The binder covers a surface of a Bacillales glycosyltransferase made up of a helix, the N-terminus and the edge of a β-sheet. In the starting design, an 82-residue minibinder, the first two helices lie against the target's helix and neighbouring nonpolar side chains, while a short strand pairs with the sheet edge.

Target sequence: MNVKKILFISDHGDPLAKLGGEQAGGQNNYVKQLATYLADMGLVIDVVTHWSDEKTPQIEAFGKSCRVIRIAAGRKGFVPKAEIADMLDDFYQEMDGLLPLEDYDIIHSHYWMSGLLGLSVKVAYGLPLVHTSHSLGIAKA

Starting binder sequence: MTLQERLNRVNALIGFALALKAENGDDDEKLNKILEKLMKKFAQLLDEAAKENAVIILFADGEASVDDLVEFEEEVEEEEEQ

A model of the two together, with the target as the first chain:
């Protein structure tokens, strides 16, 4: 197995966000559990997300070899999902400055805006990209 | 099946299995072993995607069932016997 280090991009979904809020549910848990299981197999998983809770640290370890890296993109605190799109350029610049993006073996993006960030990394560094579209039909109840 | 189709199937089963685990609790040994096999297959497919420098888009399609998990487990066991 040649893949050793994976960049997860989950710009709107913090995998360590507490349950019971609007962001609680299967999507955040899916990212957390997937990263945790892959790390248990010996992979290193970095998850990049927006810094939506100012009380959390910028970098937080979880599982065997996972960490969350939180990106302010000029604005910490809760930002509605629709407004995060306006921050994508700042998000990418800060992410690129904090992380050695070229050293990842593959990008796994989650949510459609993270797919745009993943494409930017692929264009800059030529990395493979897997994107999971979580909610194409989320507009219905 | 293409790499995209194989990844999409495994990803859908992972999502279903994680939802079932949330309902059943962490001590369902059979479900936990199926999840381990799913995650191992997912990692193998990521390795294939990296070798091809692929772009893969996975969609949440259709619903999975317990029967689909059993079918996956049987397929993996058959592969291990070859």
């Amino acid at each position: 197995m040649n893949v050793k280090k994976i960049l997860f991009i989950s710009d709107h979904g913090d995998p360590l966000a507490k349950l019971g809020g609007e962001q609680a549910g299967g999507q955040n848990n899916y990212v957390k559990q997937l990263a945790t299981y892959l790390a248990d197999m010996g992979l290193v998983i970095d998850v990049v997300t927006h810094w939506s809770d100012e009380k959390t640290p910028q970098i937080e370890a979880f599982g065997k070899s996972c960490r969350v890296i939180r990106i302010a993109a000029g604005r910490k605190g809760f930002v509605p999902k629709a407004e995060i799109a306006d921050m994508l350029d700042d998000f990418y610049q800060e992410m690129d400055g904090l992380l050695p993006l070229e050293d990842y073996d593959i990008i796994h993006s989650h949510y459609w805006m993270s797919g745009l960030l993943g494409l930017s990394v692929k264009v800059a560094y030529g990395l493979p990209l897997v994107h999971t579209s979580h909610s194409l039909g989320i507009a219905k109840a | 099946m293409t790499l995209q189709e194989r990844l999409n199937r495994v990803n859908a089963l992972i999502g279903f299995a994680l939802a079932l685990k949330a309902e059943n609790g962490d001590d369902d040994e059979k479900l936990n072993k199926i999840l381990e096999k799913l995650m191992k297959k997912f990692a193998q497919l990521l390795d294939e995607a990296a070798k091809e420098n692929a772009v893969i888009i996975l969609f949440a399609d259709g619903e999975a069932s317990v029967d689909d998990l059993v079918e996956f487990e049987e397929e993996v066991e058959e592969e291990e016997e070859q």

All structures and effects on binding described here are computed predictions, not measurements. Each mutant is compared with the baseline, the best design up to that point.

## Mutant 1: L7M, A54K, D67E

L7M, A54K and D67E together perform on a par with the starting design in silico. Binder M7 sits more fully against target V130, but binder L46 loses that contact, and K54 lacks alanine's backbone hydrogen bond to target L129. Position 67 stays off the interface. Gains and losses may cancel, and the baseline stands.

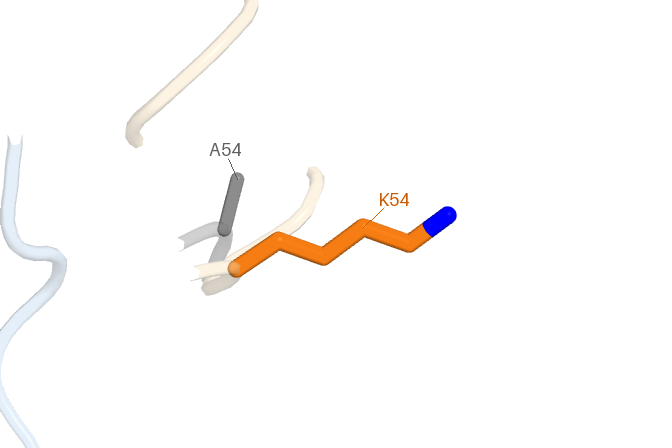
A54K, with the old side chain gray and the new one orange; target residues, blue in other close-ups, are too distant to be drawn. These views use one predicted model apiece and draw its polar contacts as dashes; the text counts only contacts that most of the models share.

## Mutant 2: M39A

M39A outperforms the baseline in silico and is carried forward. In the binder's second helix, methionine meets target L34 and Y37, whereas alanine reaches only Y37. Binder K21 now hydrogen-bonds to target Q33 and Y37, and binder E36 also rests against Y37. The smaller side chain plausibly lets the helices settle more snugly.

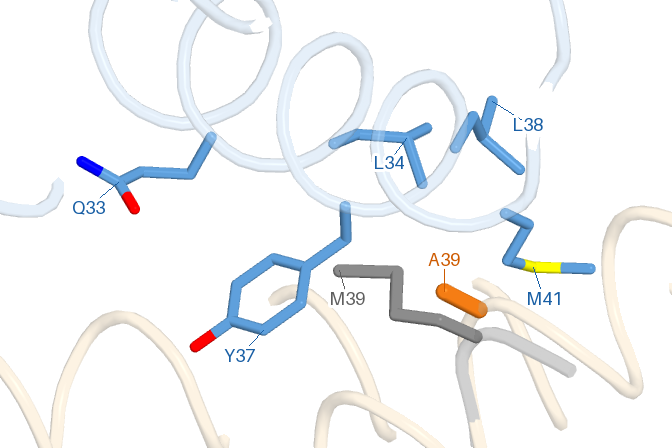
M39A beside target Q33, L34, Y37, L38 and M41.

## Mutant 3: I14M, A43G, Q44E

With I14M, A43G and Q44E, the design is less likely to bind, by the model. Binder position 14 loosens against target Y30, and G43 gives up alanine's close fit with target M1 and M41. Position 44 only grazes M1 either way. Lost nonpolar contact and glycine's low helix propensity may both contribute.

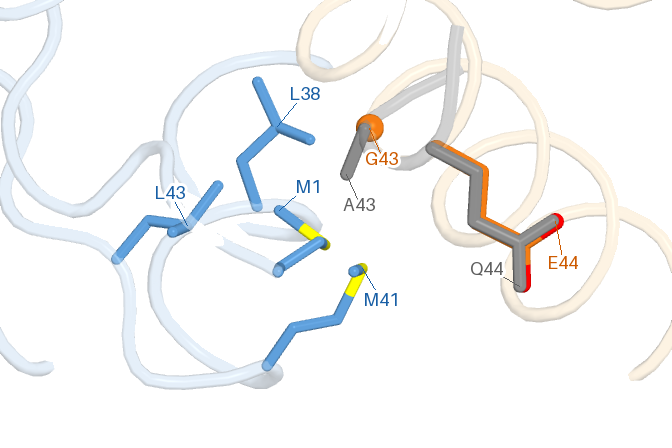
A43G and Q44E near target M1, L38, M41 and L43.

## Mutant 4: N11D, D47N, A60G

N11D, D47N and A60G leave predicted binding about the same and are not kept. Binder D11 preserves asparagine's hydrogen bond to target Y30. N47 still bonds to the target backbone at V3 but no longer at N2, and G60 loses a backbone bond to target S133. These losses appear tolerable in this combination.

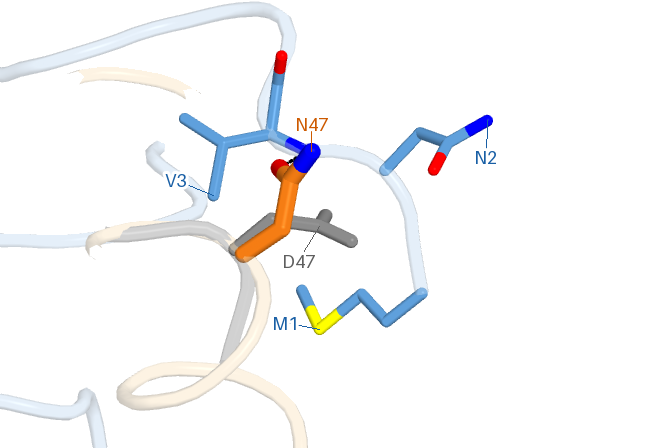
D47N with target M1, N2 and V3.

## Mutant 5: L18H, N53S, L58W

The combination of L18H, N53S and L58W underperforms by a wide margin in silico. Binder H18 retains leucine's contacts with target Y30 and Q33, but the shorter S53 loses hydrogen bonds to target K122 and G126. W58 forfeits contact with target V130 and backbone pairing with H131 and S133. Pairing also disappears at binder A54 and A60, suggesting that the strand peels away.

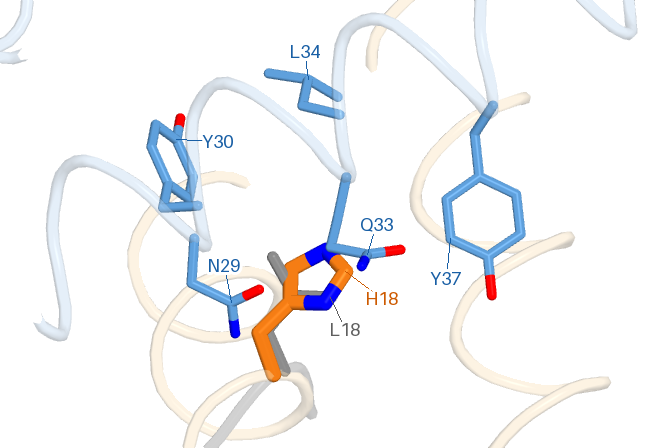
L18H among target N29, Y30, Q33, L34 and Y37.

## Mutant 6: K40E, L46E, D61N

By the model, K40E, L46E and D61N make binding far less likely. The mutant cannot be placed reliably on the target, so its contacts are unknown. In the baseline, binder K40 lies against target M41, L46 against target I106 and V130, and D61 is peripheral. Burying a charge at position 46 is a plausible but unproven cause.

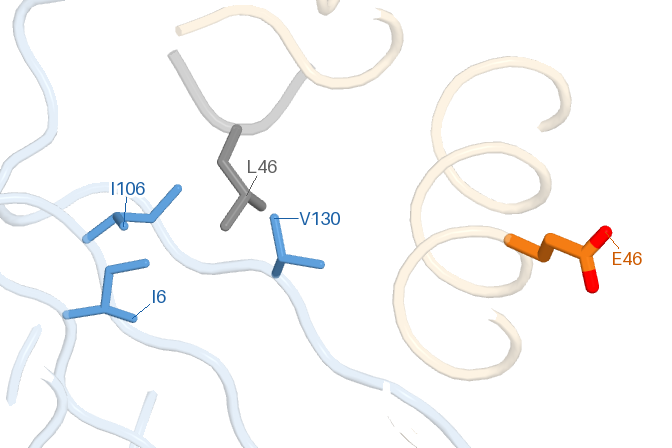
L46E laid onto the baseline's pose, with target I6, I106 and V130.

## Mutant 7: A39F, D47N, A60G

A39F with D47N and A60G underperforms in silico. Binder F39 spreads from target Y37 onto Q33 and L34, while binder K21 loses its hydrogen bonds and L35 leaves Y37. N47 and G60 shed the same backbone bonds as in the neutral mutant 4, so suspicion falls on the phenylalanine, which may wedge the helices apart.

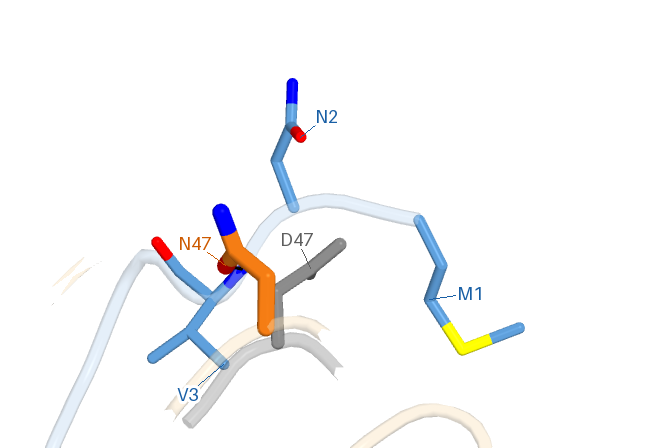
D47N facing target M1, N2 and V3.

## Mutant 8: I57Y

I57Y is about as likely to bind as the baseline, by the model, and is not retained. Tyrosine leans on target H131, which isoleucine only brushes. Binder L58 gains a hydrogen bond to target S133 as A60 loses its own. Extra bulk at this strand position seems to offer little.

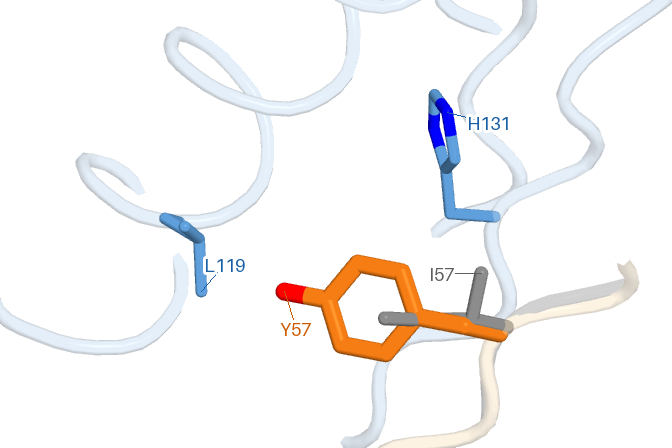
I57Y near target L119 and H131.

## Mutant 9: K21H, K40L, L46W

In silico, the mutant carrying K21H, K40L and L46W greatly underperforms. Binder H21 lacks lysine's hydrogen bonds to target Q33 and Y37, while L40 keeps contact with target M41. W46 leaves target V130, retains I106 and reaches I6, F8, L38 and H108, hydrogen-bonding to the histidine. Binder A39, F42 and A43 all lose contacts with the target helix, so the indole may be propping the second helix away.

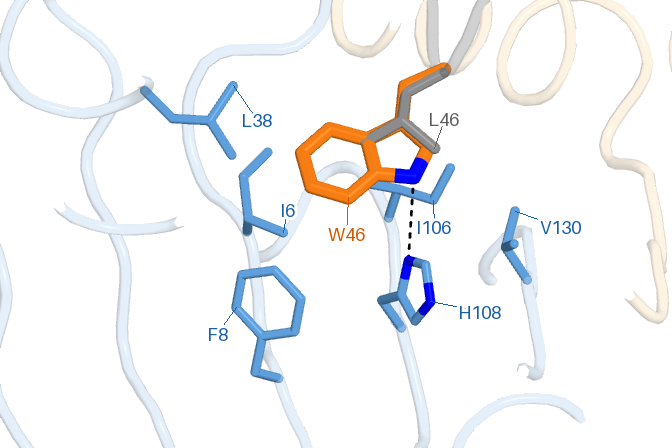
L46W among target I6, F8, L38, I106, H108 and V130.

## Mutant 10: N32G, E36R, A60G

N32G, E36R and A60G roughly match the baseline in silico, leaving it in place. Binder positions 32 and 36 keep their respective light and close contacts with target Y37, and G60 again loses its bond to target S133. Binder K21's hydrogen bonds also vanish, suggesting that their loss alone does not explain the earlier setbacks.

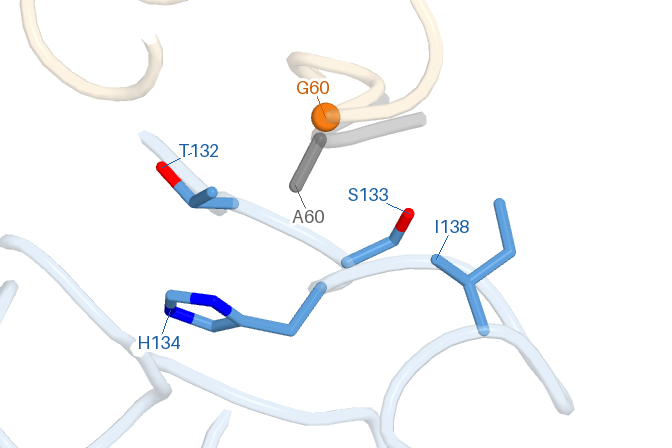
A60G beside target T132, S133, H134 and I138.

## Mutant 11: A39F, F42Y, I57N

The model rates the A39F, F42Y and I57N mutant less likely to bind. Binder Y42 gains a hydrogen bond to target H108 but leaves L38, and N57 trades a glancing contact with target H131 for a bond to S133. F39 again extends onto target Q33 and L34 as binder K21 and L35 disengage, consistent with crowding at position 39.

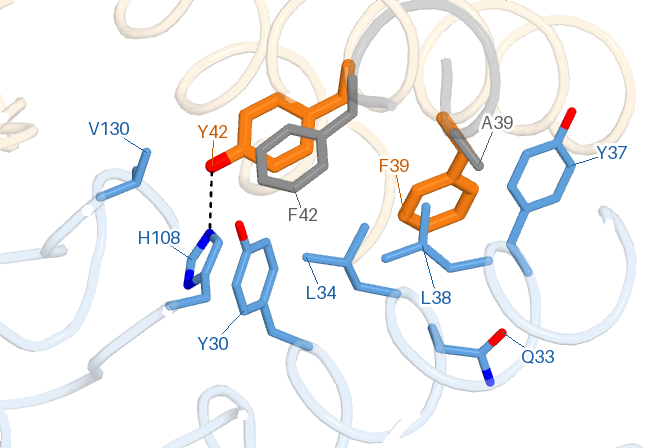
F42Y and A39F with target residues including Q33, L34, Y37, L38 and H108.

## Mutant 12: I14V, L35E, V55D

I14V, L35E and V55D together underperform severely in silico. Binder V14 still meets target Y30, E35 adds a hydrogen bond to target Y37, and D55 adds a salt bridge to target K122 and a bond to the L129 backbone. Meanwhile, binder N53 loses its bond to K122. The new interactions may not repay the cost of stripping water from carboxylates at formerly nonpolar positions.

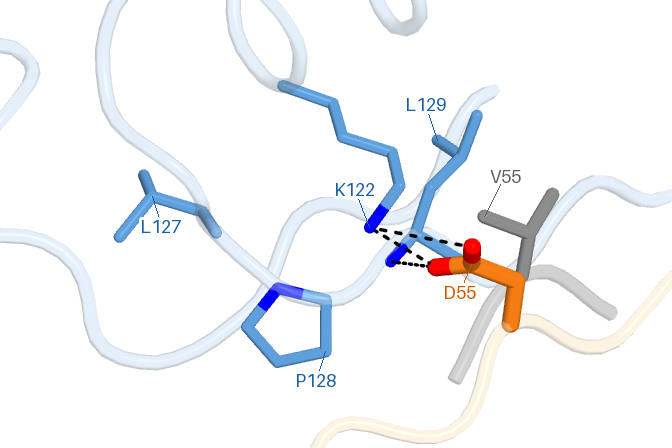
V55D near target K122, L127, P128 and L129.

## Mutant 13: F42T, D47V, I56Q

After F42T, D47V and I56Q, binding is much less likely, by the model. Binder T42 keeps target L34 but no longer reaches L38 or H108. V47 cannot reproduce aspartate's side-chain bonds to the backbone of target N2 and V3. Q56 preserves its strand pairing, although binder A54 does not. Several anchors probably weaken at once.

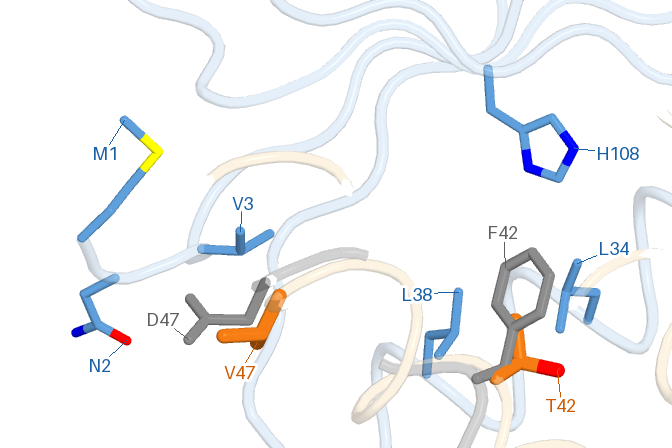
D47V and F42T with target M1, N2, V3, L34, L38 and H108.

## Mutant 14: N11D, V55T, A60G

N11D, V55T and A60G outperform the baseline in silico, and all are carried forward. Binder T55, similar in shape to valine, stays against target K122 while adding a hydrogen bond to it and contact with L129. D11 keeps the bond to target Y30, and G60 loses that to target S133. Since these two also occur in the neutral mutant 4, threonine is the likeliest contributor, perhaps because it supplies polarity without aspartate's charge. No mutant isolates it, however.

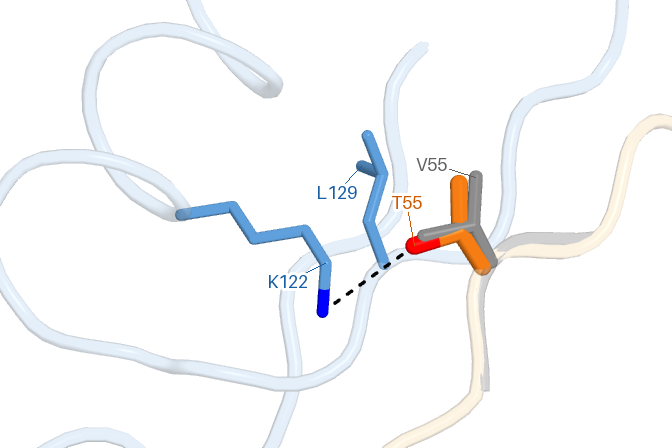
V55T beside target K122 and L129.

## Mutant 15: F42W, I56K, D61A

Against this baseline, F42W, I56K and D61A underperform in silico. Binder W42 adds target L38 and V130 to its L34 and H108 contacts, K56 maintains backbone pairing, and position 61, previously free, skims target L136 and K140. Binder L58 loses contact with target T132, but overall the contacts do not explain the decline.

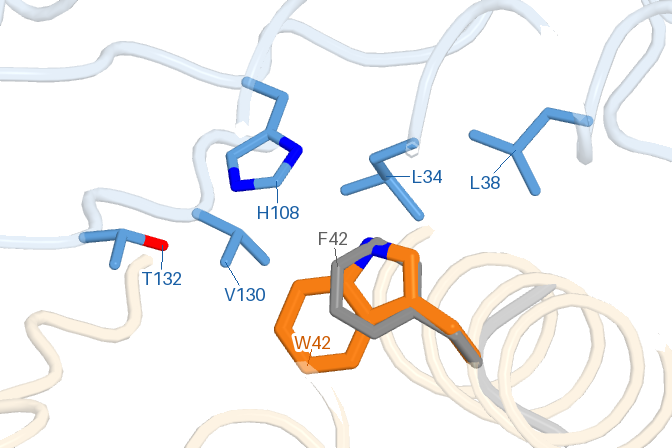
F42W among target L34, L38, H108, V130 and T132.

## Mutant 16: G15N, F59D, G62K

G15N, F59D and G62K make the design more likely to bind, by the model, and are kept. Binder N15 rests against target Y30, which glycine scarcely reaches. Position 59 remains marginal near target S133, and position 62 still makes no stable contact. Elsewhere, binder L7 closes onto target V130, D11 onto Y30, and G60 pairs with the S133 backbone. A fuller fit around Y30 may help, though the substitutions' effects cannot be separated.

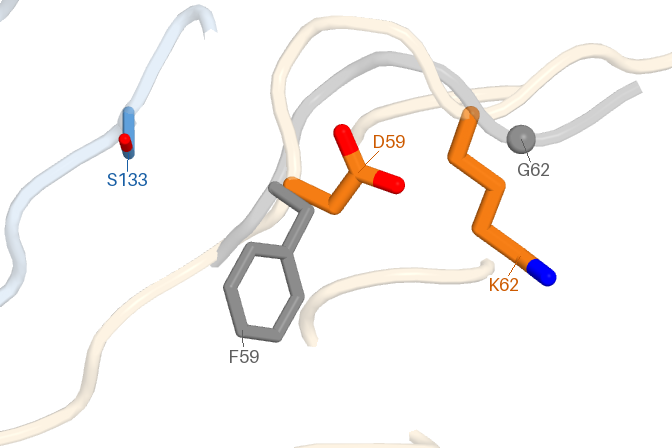
F59D and G62K with target S133.

## The resulting design

The best design combines N11D, G15N, M39A, V55T, F59D, A60G and G62K, and far outperforms the starting design in silico.

Final binder sequence: MTLQERLNRVDALINFALALKAENGDDDEKLNKILEKLAKKFAQLLDEAAKENATIILDGDKEASVDDLVEFEEEVEEEEEQ

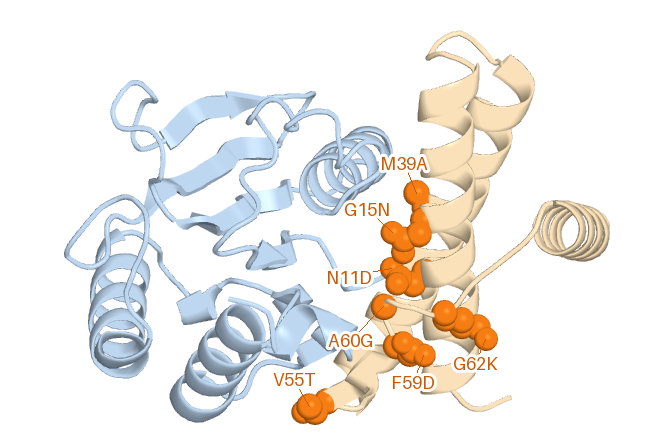
The final complex, with the target pale blue, the binder pale orange and the substituted side chains as orange spheres.

The predictions favor a binder that grips the target helix while extending the sheet. Target Y30 is surrounded by a hydrogen-bonding residue at binder position 11, nonpolar I14 and L18, and N15. Target Y37 is best served by a small residue at binder position 39, flanked by L35 and K21. Binder F42 and L46 supply suitably sized nonpolar groups for target L34, I106, H108 and V130, and position 47 offers a hydrogen-bond acceptor to the N-terminal backbone.

Along the sheet edge, the model favors backbone pairing of binder residues 54, 56 and 58 with target L129, H131 and S133, supported by asparagine at 53, a small neutral side chain at 55 and leucine at 58. Although the evidence comes mostly from combined substitutions, the predictions argue against bulk at binder position 39, tryptophan at 42, 46 or 58, carboxylates at 35, 46 or 55, and trimming the side chains at 42, 43 or 53.